# Reading a thioredoxin-family surface, one edit at a time

Our target was a thioredoxin family protein from Pseudoxanthomonas; members of this family typically carry out redox chemistry through a pair of cysteines. Every structure discussed here was modelled, and every outcome reflects a computed judgement of the interface, not a measurement of binding.

Target sequence: MKKLSSLATMLAACVFAAACSPNVQADPVQPTQTRPAPMAPDFKGIDNWINSSPKNLQDLRGKVVLVEFWTYSCINCVRVMPHVKQWHAKYKDQGLVVIGVHTPEYGYEKKLSNLRAAVQRLGITYPVAQDNGYETWNAYGNRYWPAMYLIDQQGRIVYQHFGEGQYEETEAMIRTLLSSGSVSQRPATSR

The site combined greasy and charged surfaces. One helix offered Leu11, Cys14, Val15 and Phe16. Nearby lay Ser73, Cys74 and Ile75, then a stretch running from Thr103 through Glu105, Tyr106 and Tyr108 to Lys110 and Lys111. Tyr134 and Trp145 lined another edge.

The binder was an 84-residue helical miniprotein, and it served as our first reference.

Starting binder: PLSDEEVIRRFMEAMREFMPPEVARQIRALSPEGRRRFAEFVREFMEPGPGGLRLDDFQSEEIMRLFMEDFERDFAEFLRRLRQ

Folding the sequences together gives this model.
Amino acid sequence: MKKLSSLATMLAACVFAAACSPNVQADPVQPTQTRPAPMAPDFKGIDNWINSSPKNLQDLRGKVVLVEFWTYSCINCVRVMPHVKQWHAKYKDQGLVVIGVHTPEYGYEKKLSNLRAAVQRLGITYPVAQDNGYETWNAYGNRYWPAMYLIDQQGRIVYQHFGEGQYEETEAMIRTLLSSGSVSQRPATSR
Amino acid sequence: PLSDEEVIRRFMEAMREFMPPEVARQIRALSPEGRRRFAEFVREFMEPGPGGLRLDDFQSEEIMRLFMEDFERDFAEFLRRLRQ
């Protein structure tokens, strides 16, 4: 048995013994099982914004928005992050806005100084919204870390992916949405 | 519902291999009121989020290092507030 497996089990189980939920893993769920909402919920109850002023989806009309639910102690989120950072860098000048909604997995992740340190260490330059109250998570009906939602220029959720993987498909959807916005000629709008 | 001392005991047991000896000493030296407040600190520090507990994250050495950095920083702040 690897040392890390034994320690992880002891750590979580020892503090919350009354809640016997030892290893509920959320398997990646393909988009075909999740119905896109007509309009994406806005960001609700955000405690702090990092790397930007506060955002709302109404002001982002005309942009393609990638909303990623994550937390910095989530190994699957850390593994996905190079792809998200790459898409941000590659497409931000073409009308993609990436917003990392940080919804804590554990209480220690709620502390702003800890989150700021993690953002800096991970080299995240896109906006991060601190969702300590879980209001944005709950508004999306989200159940997984990581989870990605692509929002078109009209504010509708048109694609979603949960967990690691499907990076080529996600990027193809980004390009498709941006091409549609290019036809409308709205890349310079602030919305 | 776990008592304050049971929360502390379980946390210390789970952290035994990672807990710096000086930090363990500081926790053992807490007054009864300090220990009550430390139990509350532990409960808040480990409060599960909306997706439940995800134990497989702690199978990663990288995640464990980040966890320990956060704990030691937050505990140092806890001690400063306790003295005020």

Its helices 3, 4 and 5, with the loops between them, made most of the modelled contacts.

## Helix 4 and the loop leading into it

The first design carried F58I, in helix 4. Predicted binding was far reduced, and the reference stayed put. Phe58 had rested against the target's Ala8 and Tyr106. The edited complex had no reliable modelled placement, so new contacts could not be read. Isoleucine is greasy too, but it lacks an aromatic ring, which may have mattered beside Tyr106.

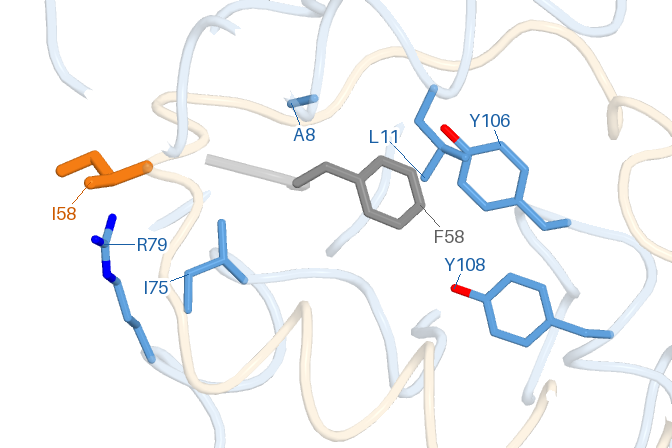
F58I in helix 4, with the old side chain gray, the new one orange, and target residues including Ala8, Tyr106 and Tyr108 blue. Each close-up shows one of several predicted models, with close polar atoms joined by dashes; the discussion ignores those that don't recur across predictions.

Next came L53F, in the loop before helix 4. Predicted binding was essentially unchanged, and the edit was not carried forward. Leu53 had only grazed the target's Ala12, whereas Phe53 covered Ala12, Ala13 and Tyr106. The extra greasy contact apparently brought no net gain.

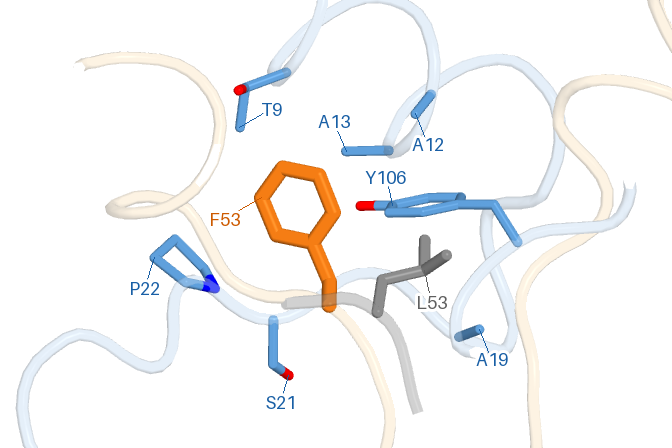
L53F beside target residues including Ala12, Ala13 and Tyr106.

The third design paired D57R with F58P, neighbors in helix 4. Predicted binding fell sharply, so the reference held. Asp57 had touched the target's Cys74 and hydrogen-bonded to the backbone of Ile75, while Phe58 had covered Ala8 and Tyr106. Again the model gave no trustworthy placement. Both original side chains were gone, and this pair alone could not divide the blame.

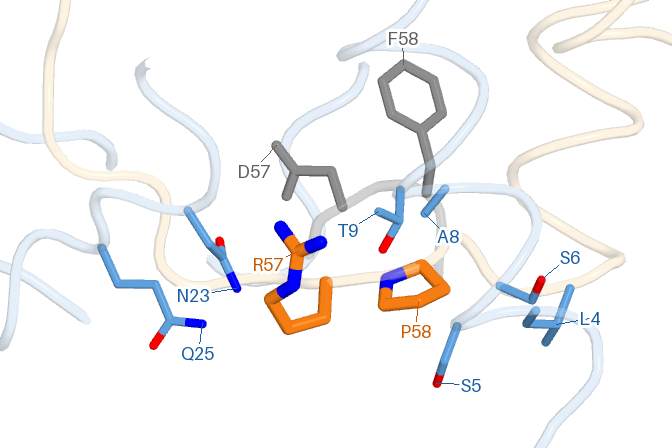
D57R and F58P laid onto the earlier design's pose, near target residues including Ala8, Thr9 and Asn23.

Then M46W, in helix 3, was combined with R54K, in the loop before helix 4. This too left predicted binding far reduced, and neither edit was kept. Met46 had lain against the target's Tyr106. Arg54 had paired its charge with Glu105, hydrogen-bonded to Asn76 and touched Trp145. Lysine keeps the positive charge, so charge loss could not be the explanation. Without a dependable pose, the two effects stayed tangled.

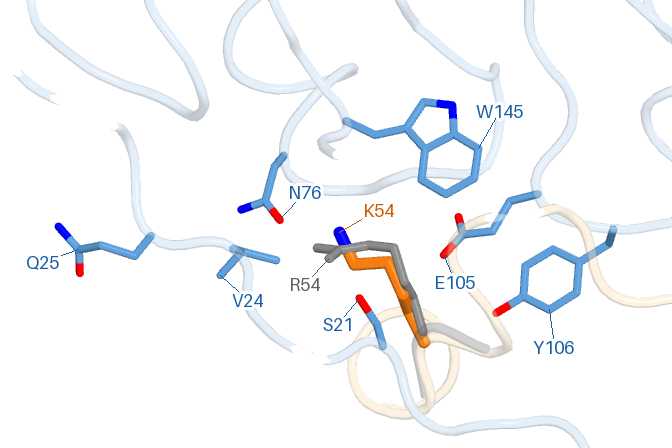
R54K near target residues including Asn76, Glu105 and Trp145.

The following design joined R54S to D57F. Predicted binding was reduced, and the reference remained the starting binder. Ser54 kept a backbone hydrogen bond to the target's Glu105 but lost the charge pairing and the bond to Asn76. Phe57 covered Ser73, Tyr106 and Tyr108, giving up Asp57's hydrogen bond to the backbone of Ile75. Lost polar contacts may have outweighed the new greasy ones, though the edits were not separated here.

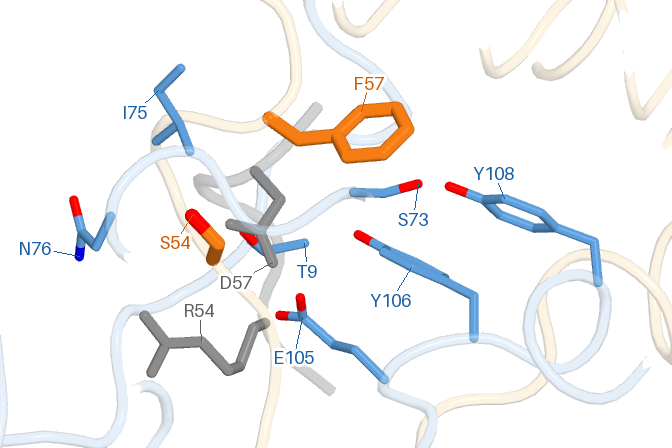
R54S and D57F near target residues including Asn76, Ile75, Glu105 and Tyr108.

## Helix 3 and helix 5

V42R moved us to helix 3. Predicted binding was about level with the reference, which did not change. Val42 had made no steady contact; Arg42 lay along the target's Cys14. Binder residues Met46 and Pro48 also picked up greasy contacts, yet none of this registered as a clear benefit.

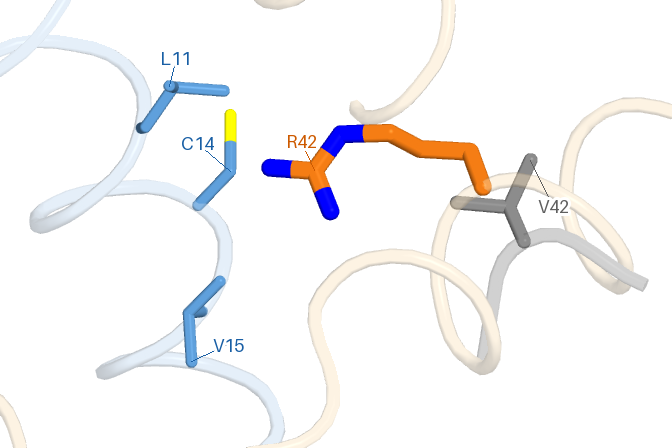
V42R near the target's Leu11, Cys14 and Val15.

In helix 5, the edit was L66P. Predicted binding improved, and Pro66 entered the reference. Both Leu66 and Pro66 touched the target's Arg121, so the direct contact did not explain the gain. Elsewhere, Arg10 gained a hydrogen bond to the backbone of Cys14, and Arg54 gained a backbone hydrogen bond to Glu105. Proline often disrupts helices, which makes this result worth treating with care.

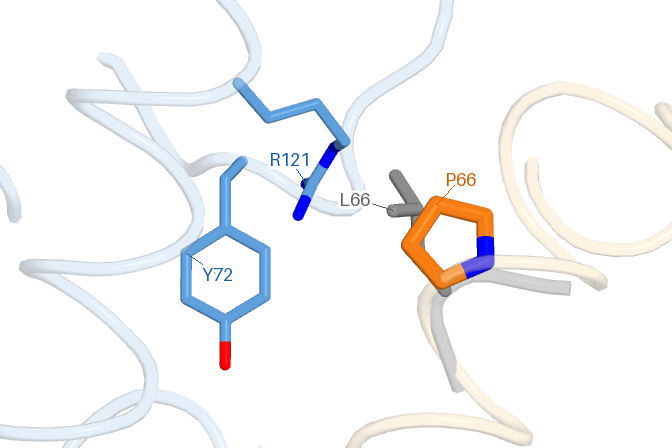
L66P near the target's Tyr72 and Arg121.

## The Gly49 loop and the face of helix 4

With Pro66 in place, G49Q altered the loop after helix 3. Predicted binding was reduced, and glycine stayed. Gln49 retained the backbone pairing with the target's Glu105 and added contacts to Pro104, Tyr106 and Tyr134. However, binder Glu47 lost its salt bridge with Lys110. The larger side chain may have crowded this loop, making its added contacts a poor bargain.

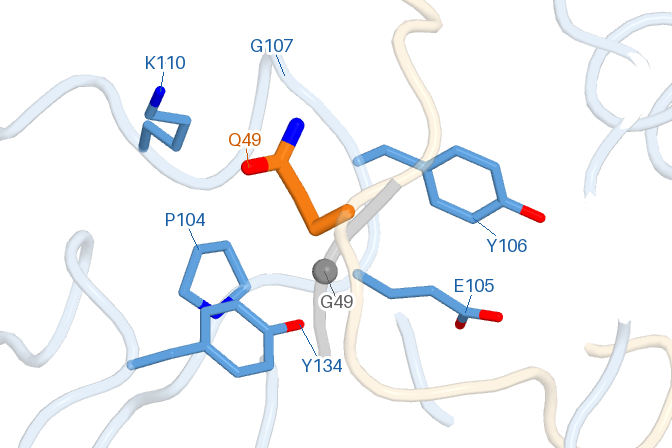
G49Q near target residues including Pro104, Glu105, Lys110 and Tyr134.

D57F returned, this time alone. Predicted binding was far reduced, and Asp57 stayed in the reference. As before, Phe57 lay against Ser73, Tyr106 and Tyr108 but lost the hydrogen bond to the backbone of Ile75. The whole pose also shifted, and Arg10 let go of Cys14. The isolated edit suggested that a polar side chain suited this spot better than a large aromatic one, even with the target's negative Glu105 nearby.

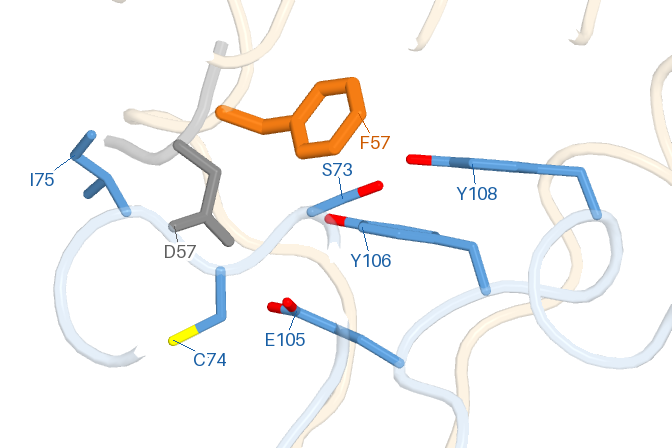
D57F near target residues including Cys74, Ile75, Glu105 and Tyr108.

## The binder's first loop and the start of helix 4

L2Y sat near the binder's beginning. Predicted binding was unchanged to any useful degree, so Leu2 remained. It had covered the target's Val15 and Ala17; Tyr2 covered Cys14 and Ala17 instead. One modest greasy contact had replaced another, a plausible reason for the flat result.

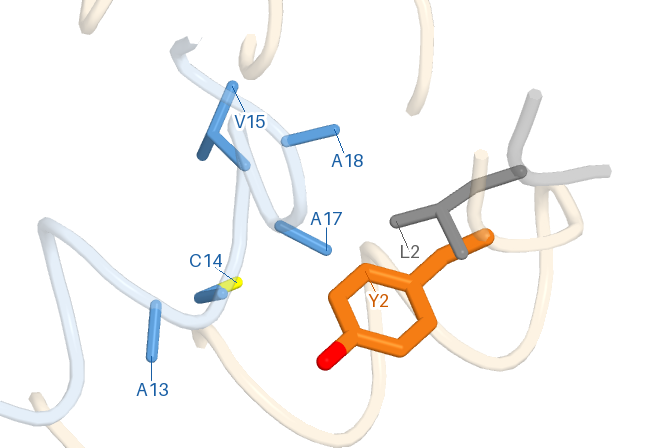
L2Y near target residues including Cys14, Val15 and Ala17.

L55D was next, in helix 4. Predicted binding improved, and Asp55 joined Pro66 in the reference. Leu55 had rested on the target's Thr9 and Ala12. Asp55 hydrogen-bonded to both the side chain and backbone of Thr9. The gain came despite the loss of Arg54's salt bridge with Glu105 and Arg10's bond to Cys14. A polar partner probably suited Thr9 better than a greasy one.

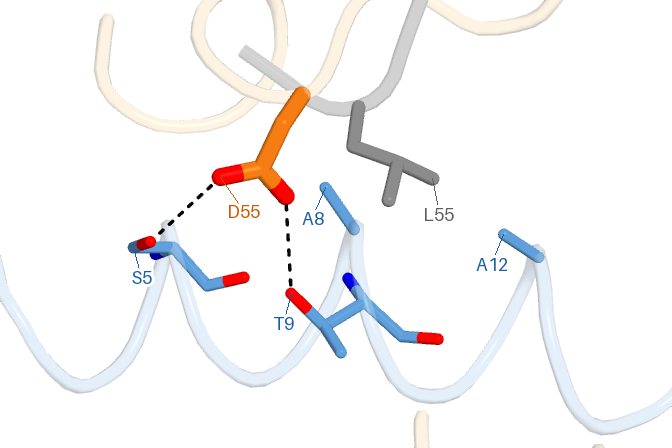
L55D near the target's Ser5, Ala8, Thr9 and Ala12.

## Back to the loop, and across helix 5

G49Q was then tested on this newer reference. Predicted binding was reduced once more, and Gly49 was retained. Gln49 again touched Pro104, Glu105, Tyr106 and Tyr134, now with Lys110 as well. Again Glu47's salt bridge with Lys110 disappeared, and Phe45 lost its backbone pairing with Gly107. The repeat strengthened the inference that side-chain bulk was unwelcome here.

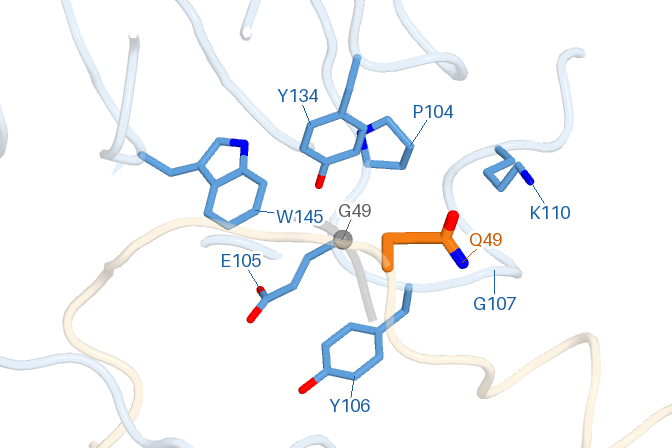
G49Q on the newer reference, near target residues including Glu105, Gly107, Lys110 and Tyr134.

E62R reversed a charge in helix 5. Predicted binding was far reduced, and the edit was left behind. Glu62 had made only slight contact with the target's Ile75 and Val78, while Arg62 settled more firmly on Ile75. That local change did not explain so large a loss. Farther away, Leu53 left Tyr106, and Arg54 lost its bond to Asn76 while regaining its salt bridge with Glu105.

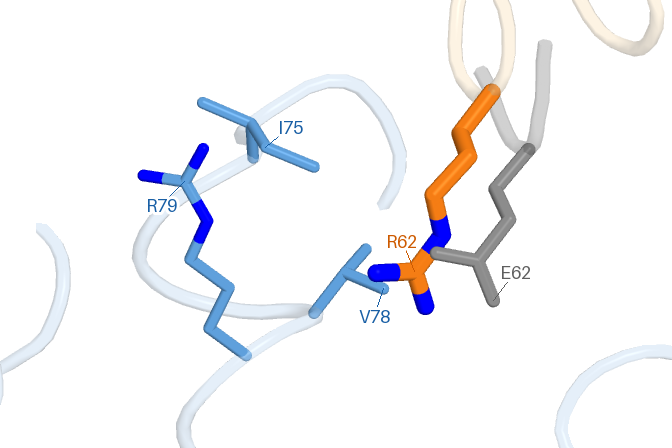
E62R near the target's Ile75, Val78 and Arg79.

E47M came next, in the loop after helix 3. Predicted binding was reduced, and Glu47 stayed. The backbone pairing with the target's Gly107 survived, but the salt bridge with Lys110 did not. Methionine has no charge to offer lysine, which likely accounted for at least part of the loss.

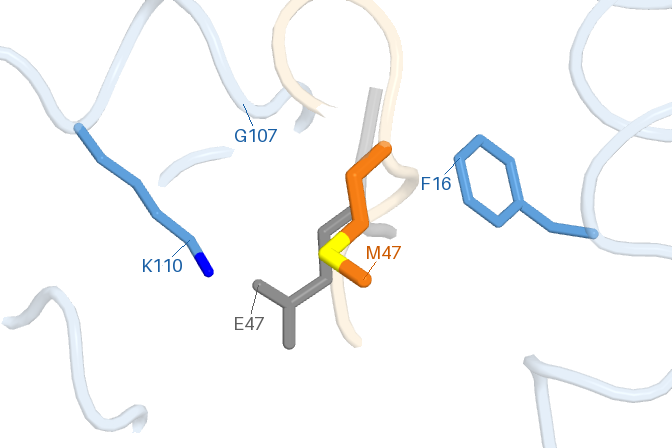
E47M near the target's Phe16, Gly107 and Lys110.

## Helix 3 meets the target's tyrosines

One design combined F45V, in helix 3, with I63Y, in helix 5. Predicted binding was far reduced, and the reference did not move. Val45 kept the backbone pairing with Gly107 and Tyr108 and still touched Tyr108. Tyr63 gained a hydrogen bond to Tyr108 but lost its contact with Ile75. The pose shifted as well. Losing greasy contact at Ile75 may have contributed, but the pair was never split.

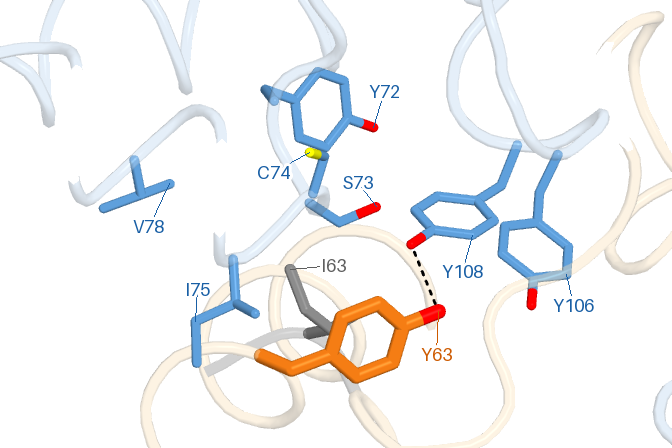
I63Y near target residues including Ser73, Ile75 and Tyr108.

Another design joined R10G, in helix 1, to L53H, in the loop before helix 4. Predicted binding improved, and both edits entered the reference. Arg10's contact with the target's Cys14 was gone, with Gly10 merely brushing Leu11. Leu53 had covered Ala12 and Tyr106; His53 instead hydrogen-bonded to Glu105. That polar contact with an acidic residue may have helped, but the pose shifted and the credit could not be divided.

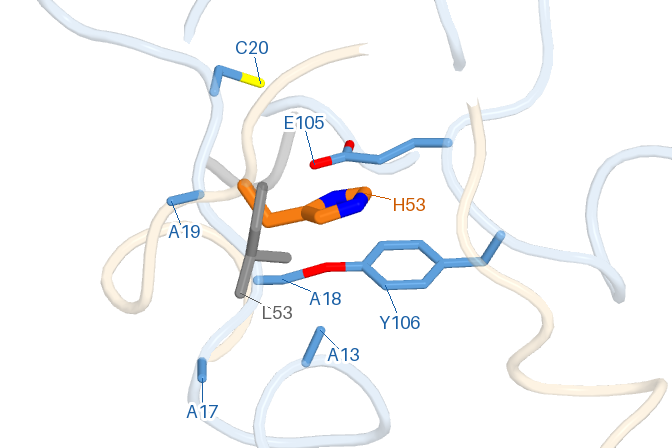
L53H near target residues including Ala13, Glu105 and Tyr106.

Finally, F45W and M46I changed neighbors in helix 3. Predicted binding was reduced, and neither was kept. Trp45 preserved Phe45's contacts. Ile46, however, exchanged Met46's contacts with Tyr106 and Tyr108 for one with Leu11, and binder Asp70 also left Tyr108. Weaker cover over the tyrosines may have hurt, though the paired edits and shifted pose kept that tentative.

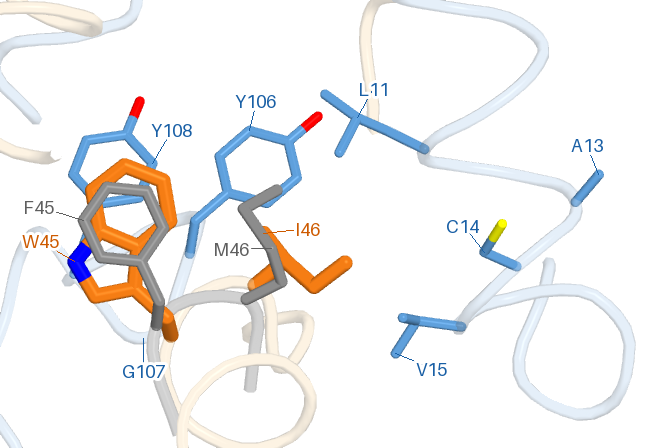
F45W and M46I near target residues including Leu11, Tyr106, Gly107 and Tyr108.

The best design was therefore the reference carrying L66P, L55D, R10G and L53H. Its predicted binding was far improved over the starting binder.

Final binder: PLSDEEVIRGFMEAMREFMPPEVARQIRALSPEGRRRFAEFVREFMEPGPGGHRDDDFQSEEIMRPFMEDFERDFAEFLRRLRQ

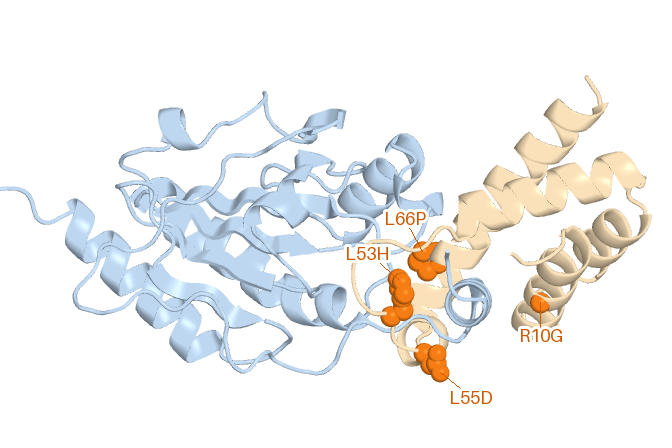
The whole final complex, with the target pale blue, the binder pale orange, and side chains that differ from the start shown as orange spheres.

## What this target wants from a binder

The predictions favored an aromatic Phe58 against the target's Tyr106, and a polar, acidic Asp57 reaching the backbone of Ile75. In the loop after helix 3, they favored Glu47 opposite Lys110 and a small Gly49 beside Glu105. Asp55 suited Thr9, while Pro66 helped for reasons the contacts left unclear.

At position 53, phenylalanine was neutral; histidine appeared in an improved design, but only alongside R10G. Keeping Met46 near the tyrosines and Ile63 on Ile75 looked sensible, although edits there were always tested in pairs. The same doubt covered Arg54. Positions 2 and 42 tolerated the changes tried.

The predictions warned most clearly against a bulky aromatic at 57, isoleucine at 58, a positive charge at 62 and a larger side chain at 49. They also taught a broader lesson: added contact was no guarantee of better predicted binding. Gln49 and Phe57 both found new neighbors, and both designs lost ground.